Target, cyclic pyranopterin monophosphate synthase: MAKKGRLVVRQAHHERKRRVVVRQAQHERKPTARPEPVEGRALSHVDARGRVKMVDVGDKPVTSREAIARGSITMSREALRLIRRGAVKKGDPLQTARLAGILAAKQTPALIPLCHTLPLSSVNVELTARARGYDIEARVRTASQTGVEMEALTAVAVAALTVYDMLKAVDKTMVIGDIRVMLKSGGRSGTYRRI

Starting binder, a nanobody (VHH): QVQLVESGGALVQPGGSLRLSCAASGFTLSNYLTRWYRQAPGKEREWVAYIDSSGSDISYEDSVKGRFTISRDDARNTVYLQMNSLKPEDTAVYYCAKVDESQVSTGYESWGQGTQVTVSS

Structure prediction before any mutation:
Amino acid sequence: MAKKGRLVVRQAHHERKRRVVVRQAQHERKPTARPEPVEGRALSHVDARGRVKMVDVGDKPVTSREAIARGSITMSREALRLIRRGAVKKGDPLQTARLAGILAAKQTPALIPLCHTLPLSSVNVELTARARGYDIEARVRTASQTGVEMEALTAVAVAALTVYDMLKAVDKTMVIGDIRVMLKSGGRSGTYRRI
Amino acid sequence: QVQLVESGGALVQPGGSLRLSCAASGFTLSNYLTRWYRQAPGKEREWVAYIDSSGSDISYEDSVKGRFTISRDDARNTVYLQMNSLKPEDTAVYYCAKVDESQVSTGYESWGQGTQVTVSS
Repeated sequence: MAKKGRLVVRQAHHERKRRVVVRQAQHERKPTARPEPVEGRALSHVDARGRVKMVDVGDKPVTSREAIARGSITMSREALRLIRRGAVKKGDPLQTARLAGILAAKQTPALIPLCHTLPLSSVNVELTARARGYDIEARVRTASQTGVEMEALTAVAVAALTVYDMLKAVDKTMVIGDIRVMLKSGGRSGTYRRI
Repeated sequence: QVQLVESGGALVQPGGSLRLSCAASGFTLSNYLTRWYRQAPGKEREWVAYIDSSGSDISYEDSVKGRFTISRDDARNTVYLQMNSLKPEDTAVYYCAKVDESQVSTGYESWGQGTQVTVSS
């Protein structure tokens, strides 16, 4: 608890000492009277004036973090058969979508303005055939101060868009949908698992 | 080791026939679908024919339908492309490729080295 828990010595409950030096606190009014952010608040991307801001994660520990996202693309039986045959003129849409999703995960902060730049240690993208299209899954891992759910979601979205682009000449009715987080782990708030 | 080897390419006159083979060694084709592609000089590789792992789903590019027949012989670990009524535009290097049906999401195709088919008078 070293460094920090101690500080806390100033009271397990009177941990206020670390941030509010009360008695002596009279001496500290306050130049630093800004409230500390509360982890997990839904409004952490909004400043006190209601403007959008990037969350400061500098005080958070670096931990192993993982996220899984899933989504789908539906298509006609004819489009499905073209993929299975290898007959898509622009090339293999599954391999291309996998690579596009991996690259998109790495570019997430360029696309999603408030996301932090993170060092990704692993990105996997898989597409699985279903009766009416493909299910898409992305798994992303990092050692960082914030989670990687946006990287996983972006990978799924761009993989789906890549399949769409490669098949749109033969199927204009495709639907991309159901893009959602399935697992998020490694943060202070614990593991999220959708099911 | 693990290989696909195409063979059977030759020089033939227009109207002639050839049978190409795609032989697997070091693994069993029974779990794989197989595709034939061809590439003429300076052109992009194009799809020609497809057969699934069971042999029940077969498809051809429109320009070869009725002239080409794909088949498989799992006992000999080989896929064939019978090519009849050959035309000069069929001139190309022919490649077979396999895809593991159980690993659809990776899109990995393993390719052979190709076999040259030349149709000219």

The site had an arginine-rich helical patch, with target Arg81, Ile83, Arg84 and Arg85, followed by loop residues Gly86, Ala87 and Asp92. It also took in Leu94, Gln95 and Arg98 on a helix, and strand residues Val125 to Ala129 and Tyr134. Numbering is sequential along each chain and follows no antibody scheme. Nothing here was measured; all structures and outcomes were predicted.

The starting binder was centred on the arginines. In CDR1, Leu33 rested against target Arg84, and Arg35 hydrogen-bonded to the target backbone from Ile83 to Arg85. Framework Trp47 covered target Arg85 to Ala87. In CDR2, Tyr50 lay against target Arg84 and Arg85, Asp52 and Asp57 formed salt bridges with Arg84 and Arg81 respectively, and Ser59 hydrogen-bonded to Arg81 and Arg85. In CDR3, Glu101 paired with target Arg84, and Ser105 shared a backbone hydrogen bond with target Leu127. Each trial was built on and compared with the best design so far, called the reference.

Trial 1 made Y50E in CDR2, and the predicted outcome was a less stable complex. Binder Tyr50 had hydrogen-bonded to target Arg84 while lying against it and Arg85. With glutamate, the binder could not be placed reliably. An acid looks a natural partner for arginines, but its charge apparently did not make up for the broad aromatic surface that was lost.

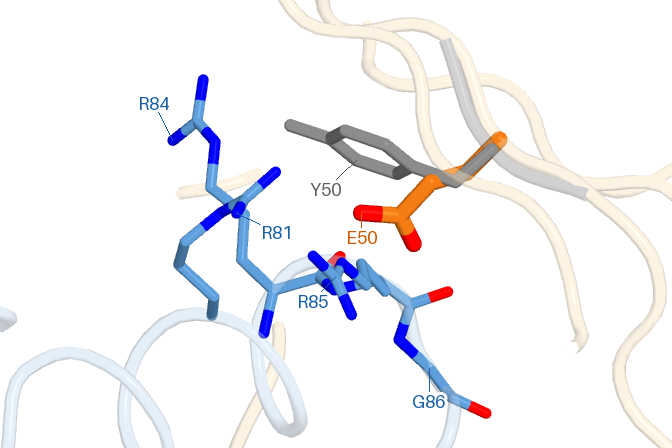
Y50E laid onto the earlier pose, with the old side chain gray, the new one orange, and target Arg81, Arg84, Arg85 and Gly86 blue. The close-ups each come from a single predicted structure, whose polar contacts are dashed; the description keeps to bonds found in a majority of the models.

Introduced together in trial 2, Y50D, S59Y and E101Q gave a lower predicted affinity. They removed the binder's Tyr50 ring, the small Ser59 side chain that bonded to target Arg81 and Arg85, and the Glu101 charge that paired with target Arg84. No dependable binding mode emerged, and the loss could not be assigned to any one substitution.

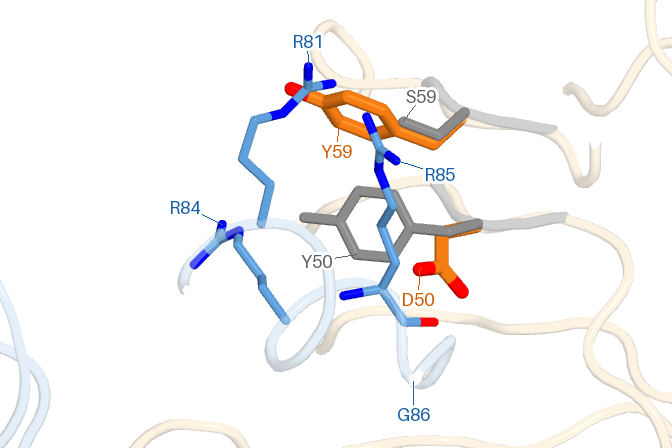
S59Y and Y50D laid onto the earlier pose, beside target Arg81, Arg84, Arg85 and Gly86.

If Y50A were made, trial 3 predicted, binding would probably be compromised. Alanine has neither the ring nor the hydroxyl with which tyrosine had met the target arginines, and the binder's placement became uncertain. Since it added no charge, the result suggested that losing the tyrosine was harmful in itself.

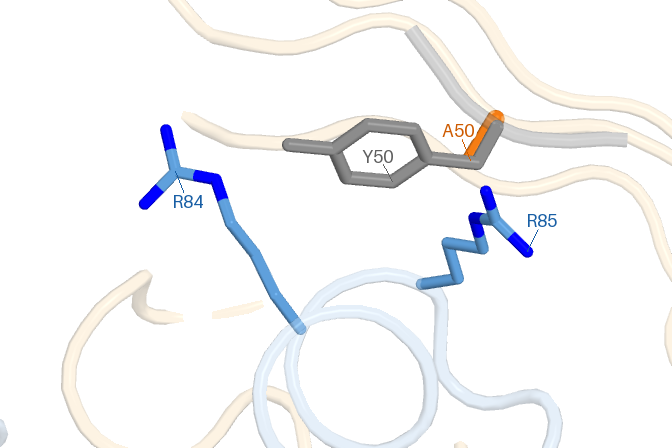
Y50A laid onto the earlier pose, with target Arg84 and Arg85.

In trial 4, the CDR3 substitution E101D was predicted to be affinity-enhancing. Both glutamate and aspartate formed a salt bridge with target Arg84, so the contacts alone did not explain the gain. Aspartate is one methylene shorter and may have held the same charge pair with less flexibility to lose. This design became the reference.

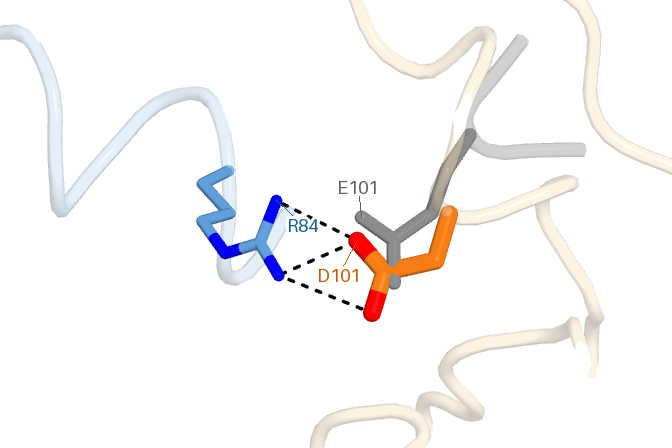
E101D beside target Arg84.

The computed outcome of D101I, in trial 5, was a strongly destabilized complex. Isoleucine could not replace the salt bridge between binder Asp101 and target Arg84, and no trustworthy pose was found. A branched hydrocarbon seemed a poor partner for that charged group.

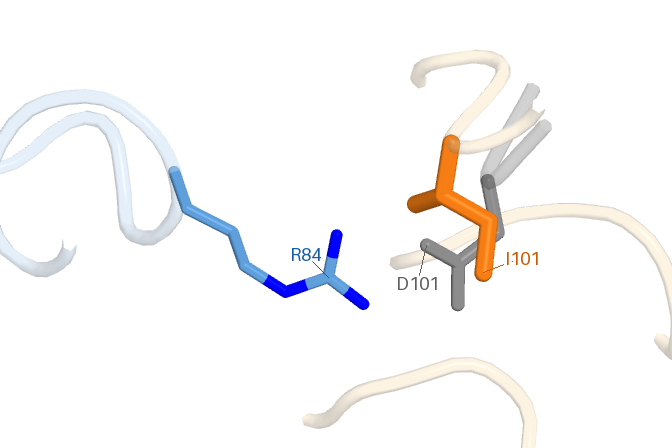
D101I laid onto the earlier pose, next to target Arg84.

Trial 6 introduced N31S, D101E and G107E, and predicted affinity was roughly conserved. Binder position 31 made no lasting contact in either form, and position 101 kept its bridge to target Arg84. Where Gly107 had only grazed target Asp92, Leu94 and Gln95, Glu107 lay against Gln95 and paired with Arg98. The pose shifted, bringing binder Ser105 to target Asp92 and Leu94 and breaking the hydrogen bond from binder Tyr37 to target Gly86. The new contacts may have offset the return to Glu101, though no variant isolated them. The reference was retained.

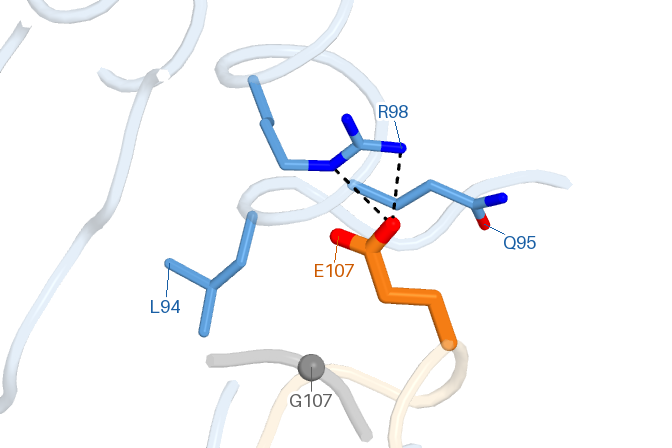
G107E with target Leu94, Gln95 and Arg98, the old binder laid onto the new pose.

With Y50T, D52E and S105T, as in trial 7, binding would be expected to suffer severely. In the reference, binder Tyr50 had engaged target Arg84 and Arg85, Asp52 had only brushed Arg84, and Ser105 had rested on Thr128. The variant had no reliable placement. Removal of the tyrosine was a plausible cause, although the other substitutions could have contributed.

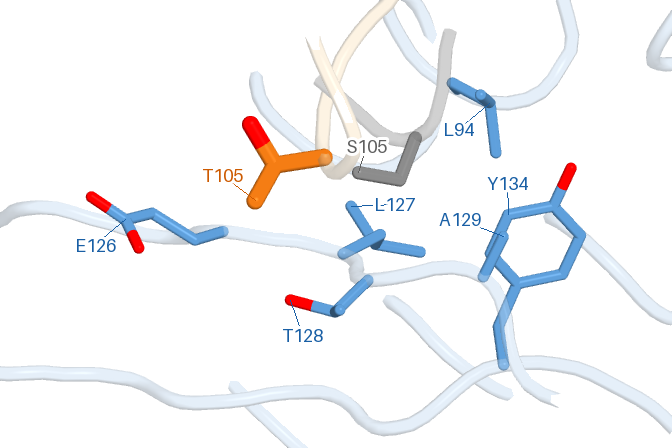
S105T among target Leu94, Glu126 to Ala129, and Tyr134.

Trial 8, Y50I, was predicted to be strongly affinity-reducing. Isoleucine offered hydrophobic bulk where tyrosine had met target Arg84 and Arg85, yet the complex was left poorly defined. Together with the acidic and small replacements, this pointed to a need for the flat ring, a shape well suited to lying along arginine side chains.

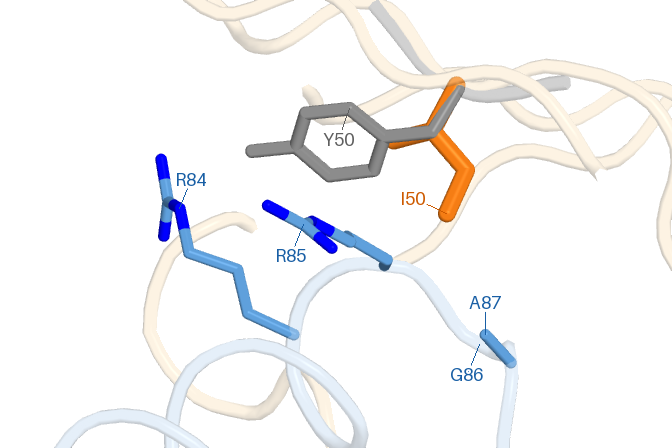
Y50I laid onto the earlier pose, with target Arg84 to Ala87.

For R35Y in trial 9, the modelled outcome was a much less stable complex. Binder Arg35, in CDR1, had hydrogen-bonded to the backbone of target Ile83, Arg84 and Arg85 and lain against Arg85 and Gly86. Arginine can donate to several of the carbonyls exposed at the end of a helix. Tyrosine presumably could not reproduce that arrangement, and no clear pose resulted.

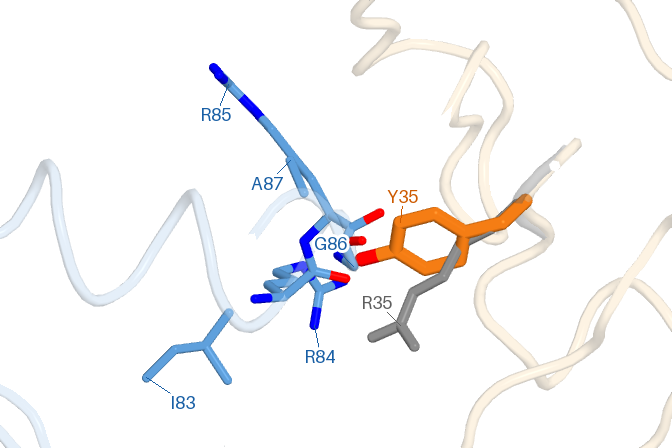
R35Y laid onto the earlier pose, against target Ile83 to Ala87.

Introduced into CDR3 in trial 10, D100K, V104T and E109Q improved the predicted affinity. Binder Val104 had touched target Arg84, whereas Thr104 lay on the strand at Glu126 and Thr128. Gln109 removed a negative charge that had sat near target Asp92, and position 100 had no stable contact before or after. Backbone hydrogen bonds also appeared from binder Gln103 to target Ala129 and from binder Ser105 to target Gln95 and Leu127. Reduced repulsion and a better fit to the strand were both plausible reasons. All three substitutions were carried into the new reference.

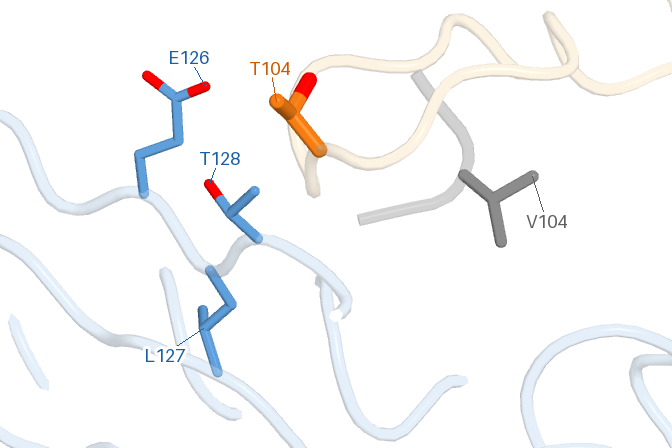
V104T with target Glu126, Leu127 and Thr128, the old binder laid onto the new pose.

If Q103I were added, trial 11 predicted, binding would probably be improved. Binder Gln103 had offered only a backbone hydrogen bond to target Ala129. Ile103 bonded instead to the backbone of target Leu127 and nestled among Leu94, Gln95, Arg98 and Leu127, probably burying nonpolar surface between helix and strand. The pose shifted, so that binder Arg35 gained a salt bridge with target Asp92 and binder Ser102 engaged Thr128 and the Ala129 backbone. Hydrogen bonds from binder Tyr37, Tyr50 and Ser105 to target Gly86, Arg84 and Gln95, respectively, were lost. This design became the reference.

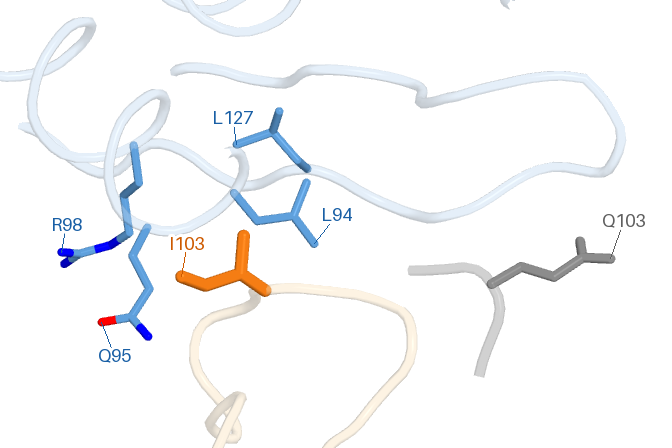
Q103I with target Leu94, Gln95, Arg98 and Leu127, the old binder laid onto the new pose.

Trial 12 marked I103L as strongly affinity-reducing in the prediction. Leucine lost the side-chain contacts of isoleucine, and its backbone bonded to target Ala129, as glutamine's had. The pose moved, and the recent gains at binder Arg35 and Ser102 disappeared, although the Tyr37 and Tyr50 hydrogen bonds returned. Because leucine and isoleucine are isomers, the fit appeared to depend on branching close to the backbone as well as on hydrophobicity.

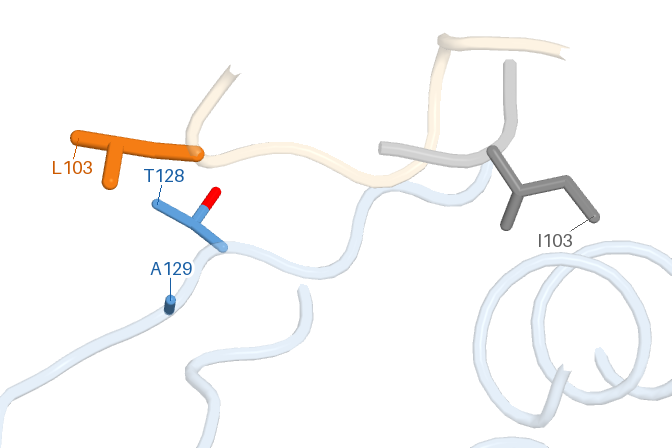
I103L with target Thr128 and Ala129, the old binder laid onto the new pose.

Trial 13 combined D101E, I103Q and T104V, and the predicted outcome was a greatly destabilized complex. Binder Glu101 still paired with target Arg84, but Gln103 made no persistent contact, and Val104 left target Glu126 to skim Arg84 and Leu94. The shifted pose again lacked the binder's Arg35 salt bridge and Ser102 contacts. These reversions together seemed to release CDR3 from the strand, with their separate shares unresolved.

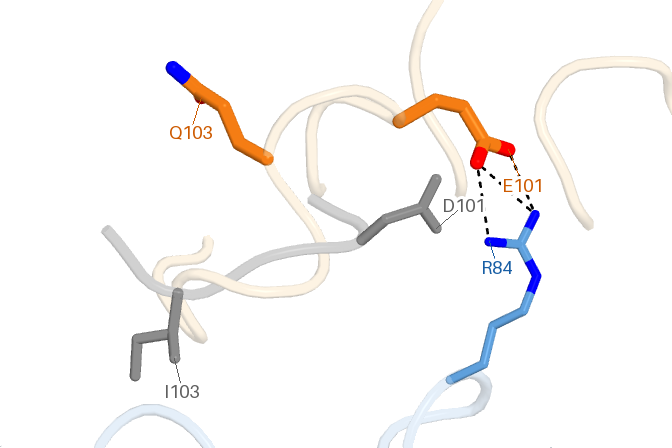
I103Q and D101E with target Arg84, the old binder laid onto the new pose.

Introduced in trial 14, R35Q gave a far lower computed affinity. Binder Arg35 had by then held both the end of the target helix and Asp92, and without it the binder could not be positioned with confidence. Glutamine can donate hydrogen bonds but is shorter and neutral. As with tyrosine, the likely deficit was the charged guanidinium group.

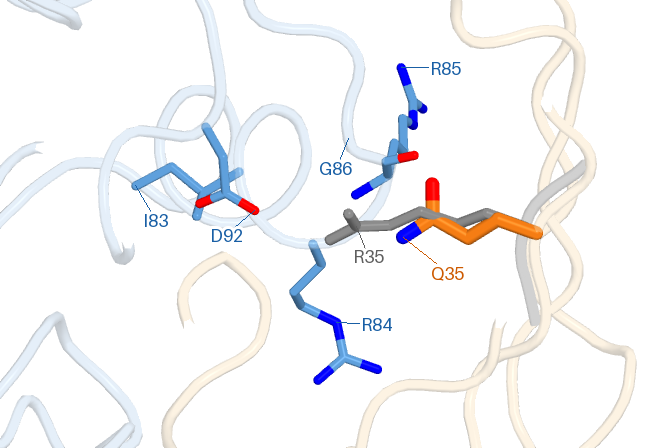
R35Q laid onto the earlier pose, with target Ile83 to Gly86 and Asp92.

If D101E were made alone, as in trial 15, binding would be expected to weaken greatly. The bridge to target Arg84 survived, but the pose shifted, separating binder Arg35 from target Asp92 and binder Ser102 from Thr128 and Ala129. The longer acid may have kept its partner at the expense of the surrounding fit, consistent with the preference for aspartate in trial 4.

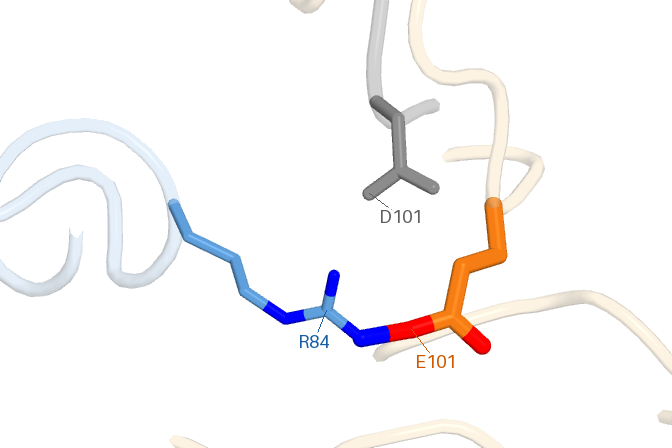
D101E beside target Arg84, the old binder laid onto the new pose.

In trial 16, D101F was computed to be strongly affinity-reducing. Phenylalanine lost the bridge to target Arg84 and found no lasting contact of its own. Binder Leu33 also left Arg84, and the salt bridges from binder Arg35 and Asp57 to target Asp92 and Arg81 were lost. New contacts by binder Tyr37 and Ser105 did not compensate. As with isoleucine, a nonpolar group seemed unable to stand in for the acid.

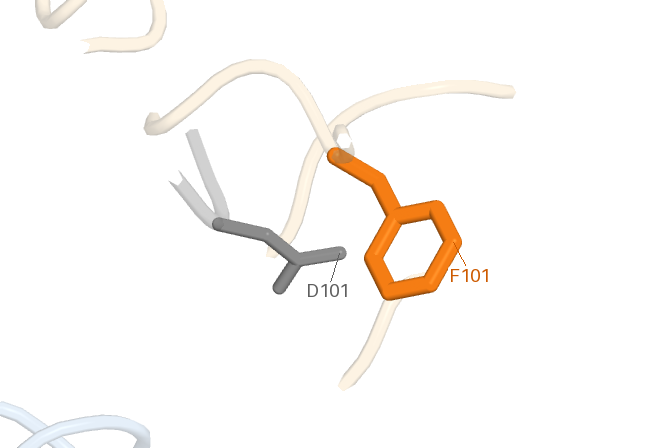
D101F, the old binder laid onto the new pose, with no target residue near enough to be drawn.

The best design was that of trial 11, carrying D100K, E101D, Q103I, V104T and E109Q. It was predicted to bind far better than the starting nanobody, and its interface was modelled with confidence.

Final sequence: QVQLVESGGALVQPGGSLRLSCAASGFTLSNYLTRWYRQAPGKEREWVAYIDSSGSDISYEDSVKGRFTISRDDARNTVYLQMNSLKPEDTAVYYCAKVKDSITSTGYQSWGQGTQVTVSS

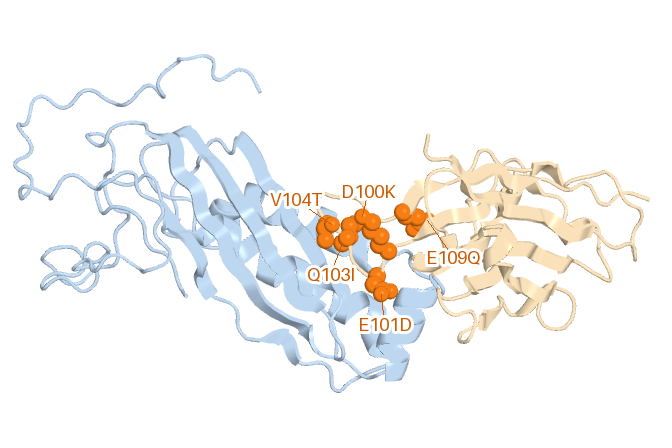
The whole final complex, with the target pale blue, the binder pale orange and the side chains that differ from the start as orange spheres.

The predictions favored a binder that held the arginine-rich helix while laying CDR3 along the target strand. At the helix, they favored arginine at binder position 35 for the exposed target backbone and Asp92, tyrosine at 50 against target Arg84 and Arg85, and the short acid aspartate at 101 for Arg84. The tyrosine's ring seemed to matter more than its hydrogen bond, which the best design lacked. Between the Leu94 helix and the strand, they favored isoleucine at binder position 103, flanked by small polar residues at 102, 104 and 105 whose individual worth was not isolated. Binder Leu33, Trp47, Asp57, Ser59 and Tyr108 completed the interface, and a neutral residue at 109 may have helped by avoiding repulsion from target Asp92.

The predictions went against trading Tyr50 for an acid or an aliphatic residue, replacing Arg35 with a neutral one, and putting nonpolar groups at 101. Even the conservative I103L and D101E were very costly in the best design, so side-chain shape and length appeared to matter at those positions as much as chemical class.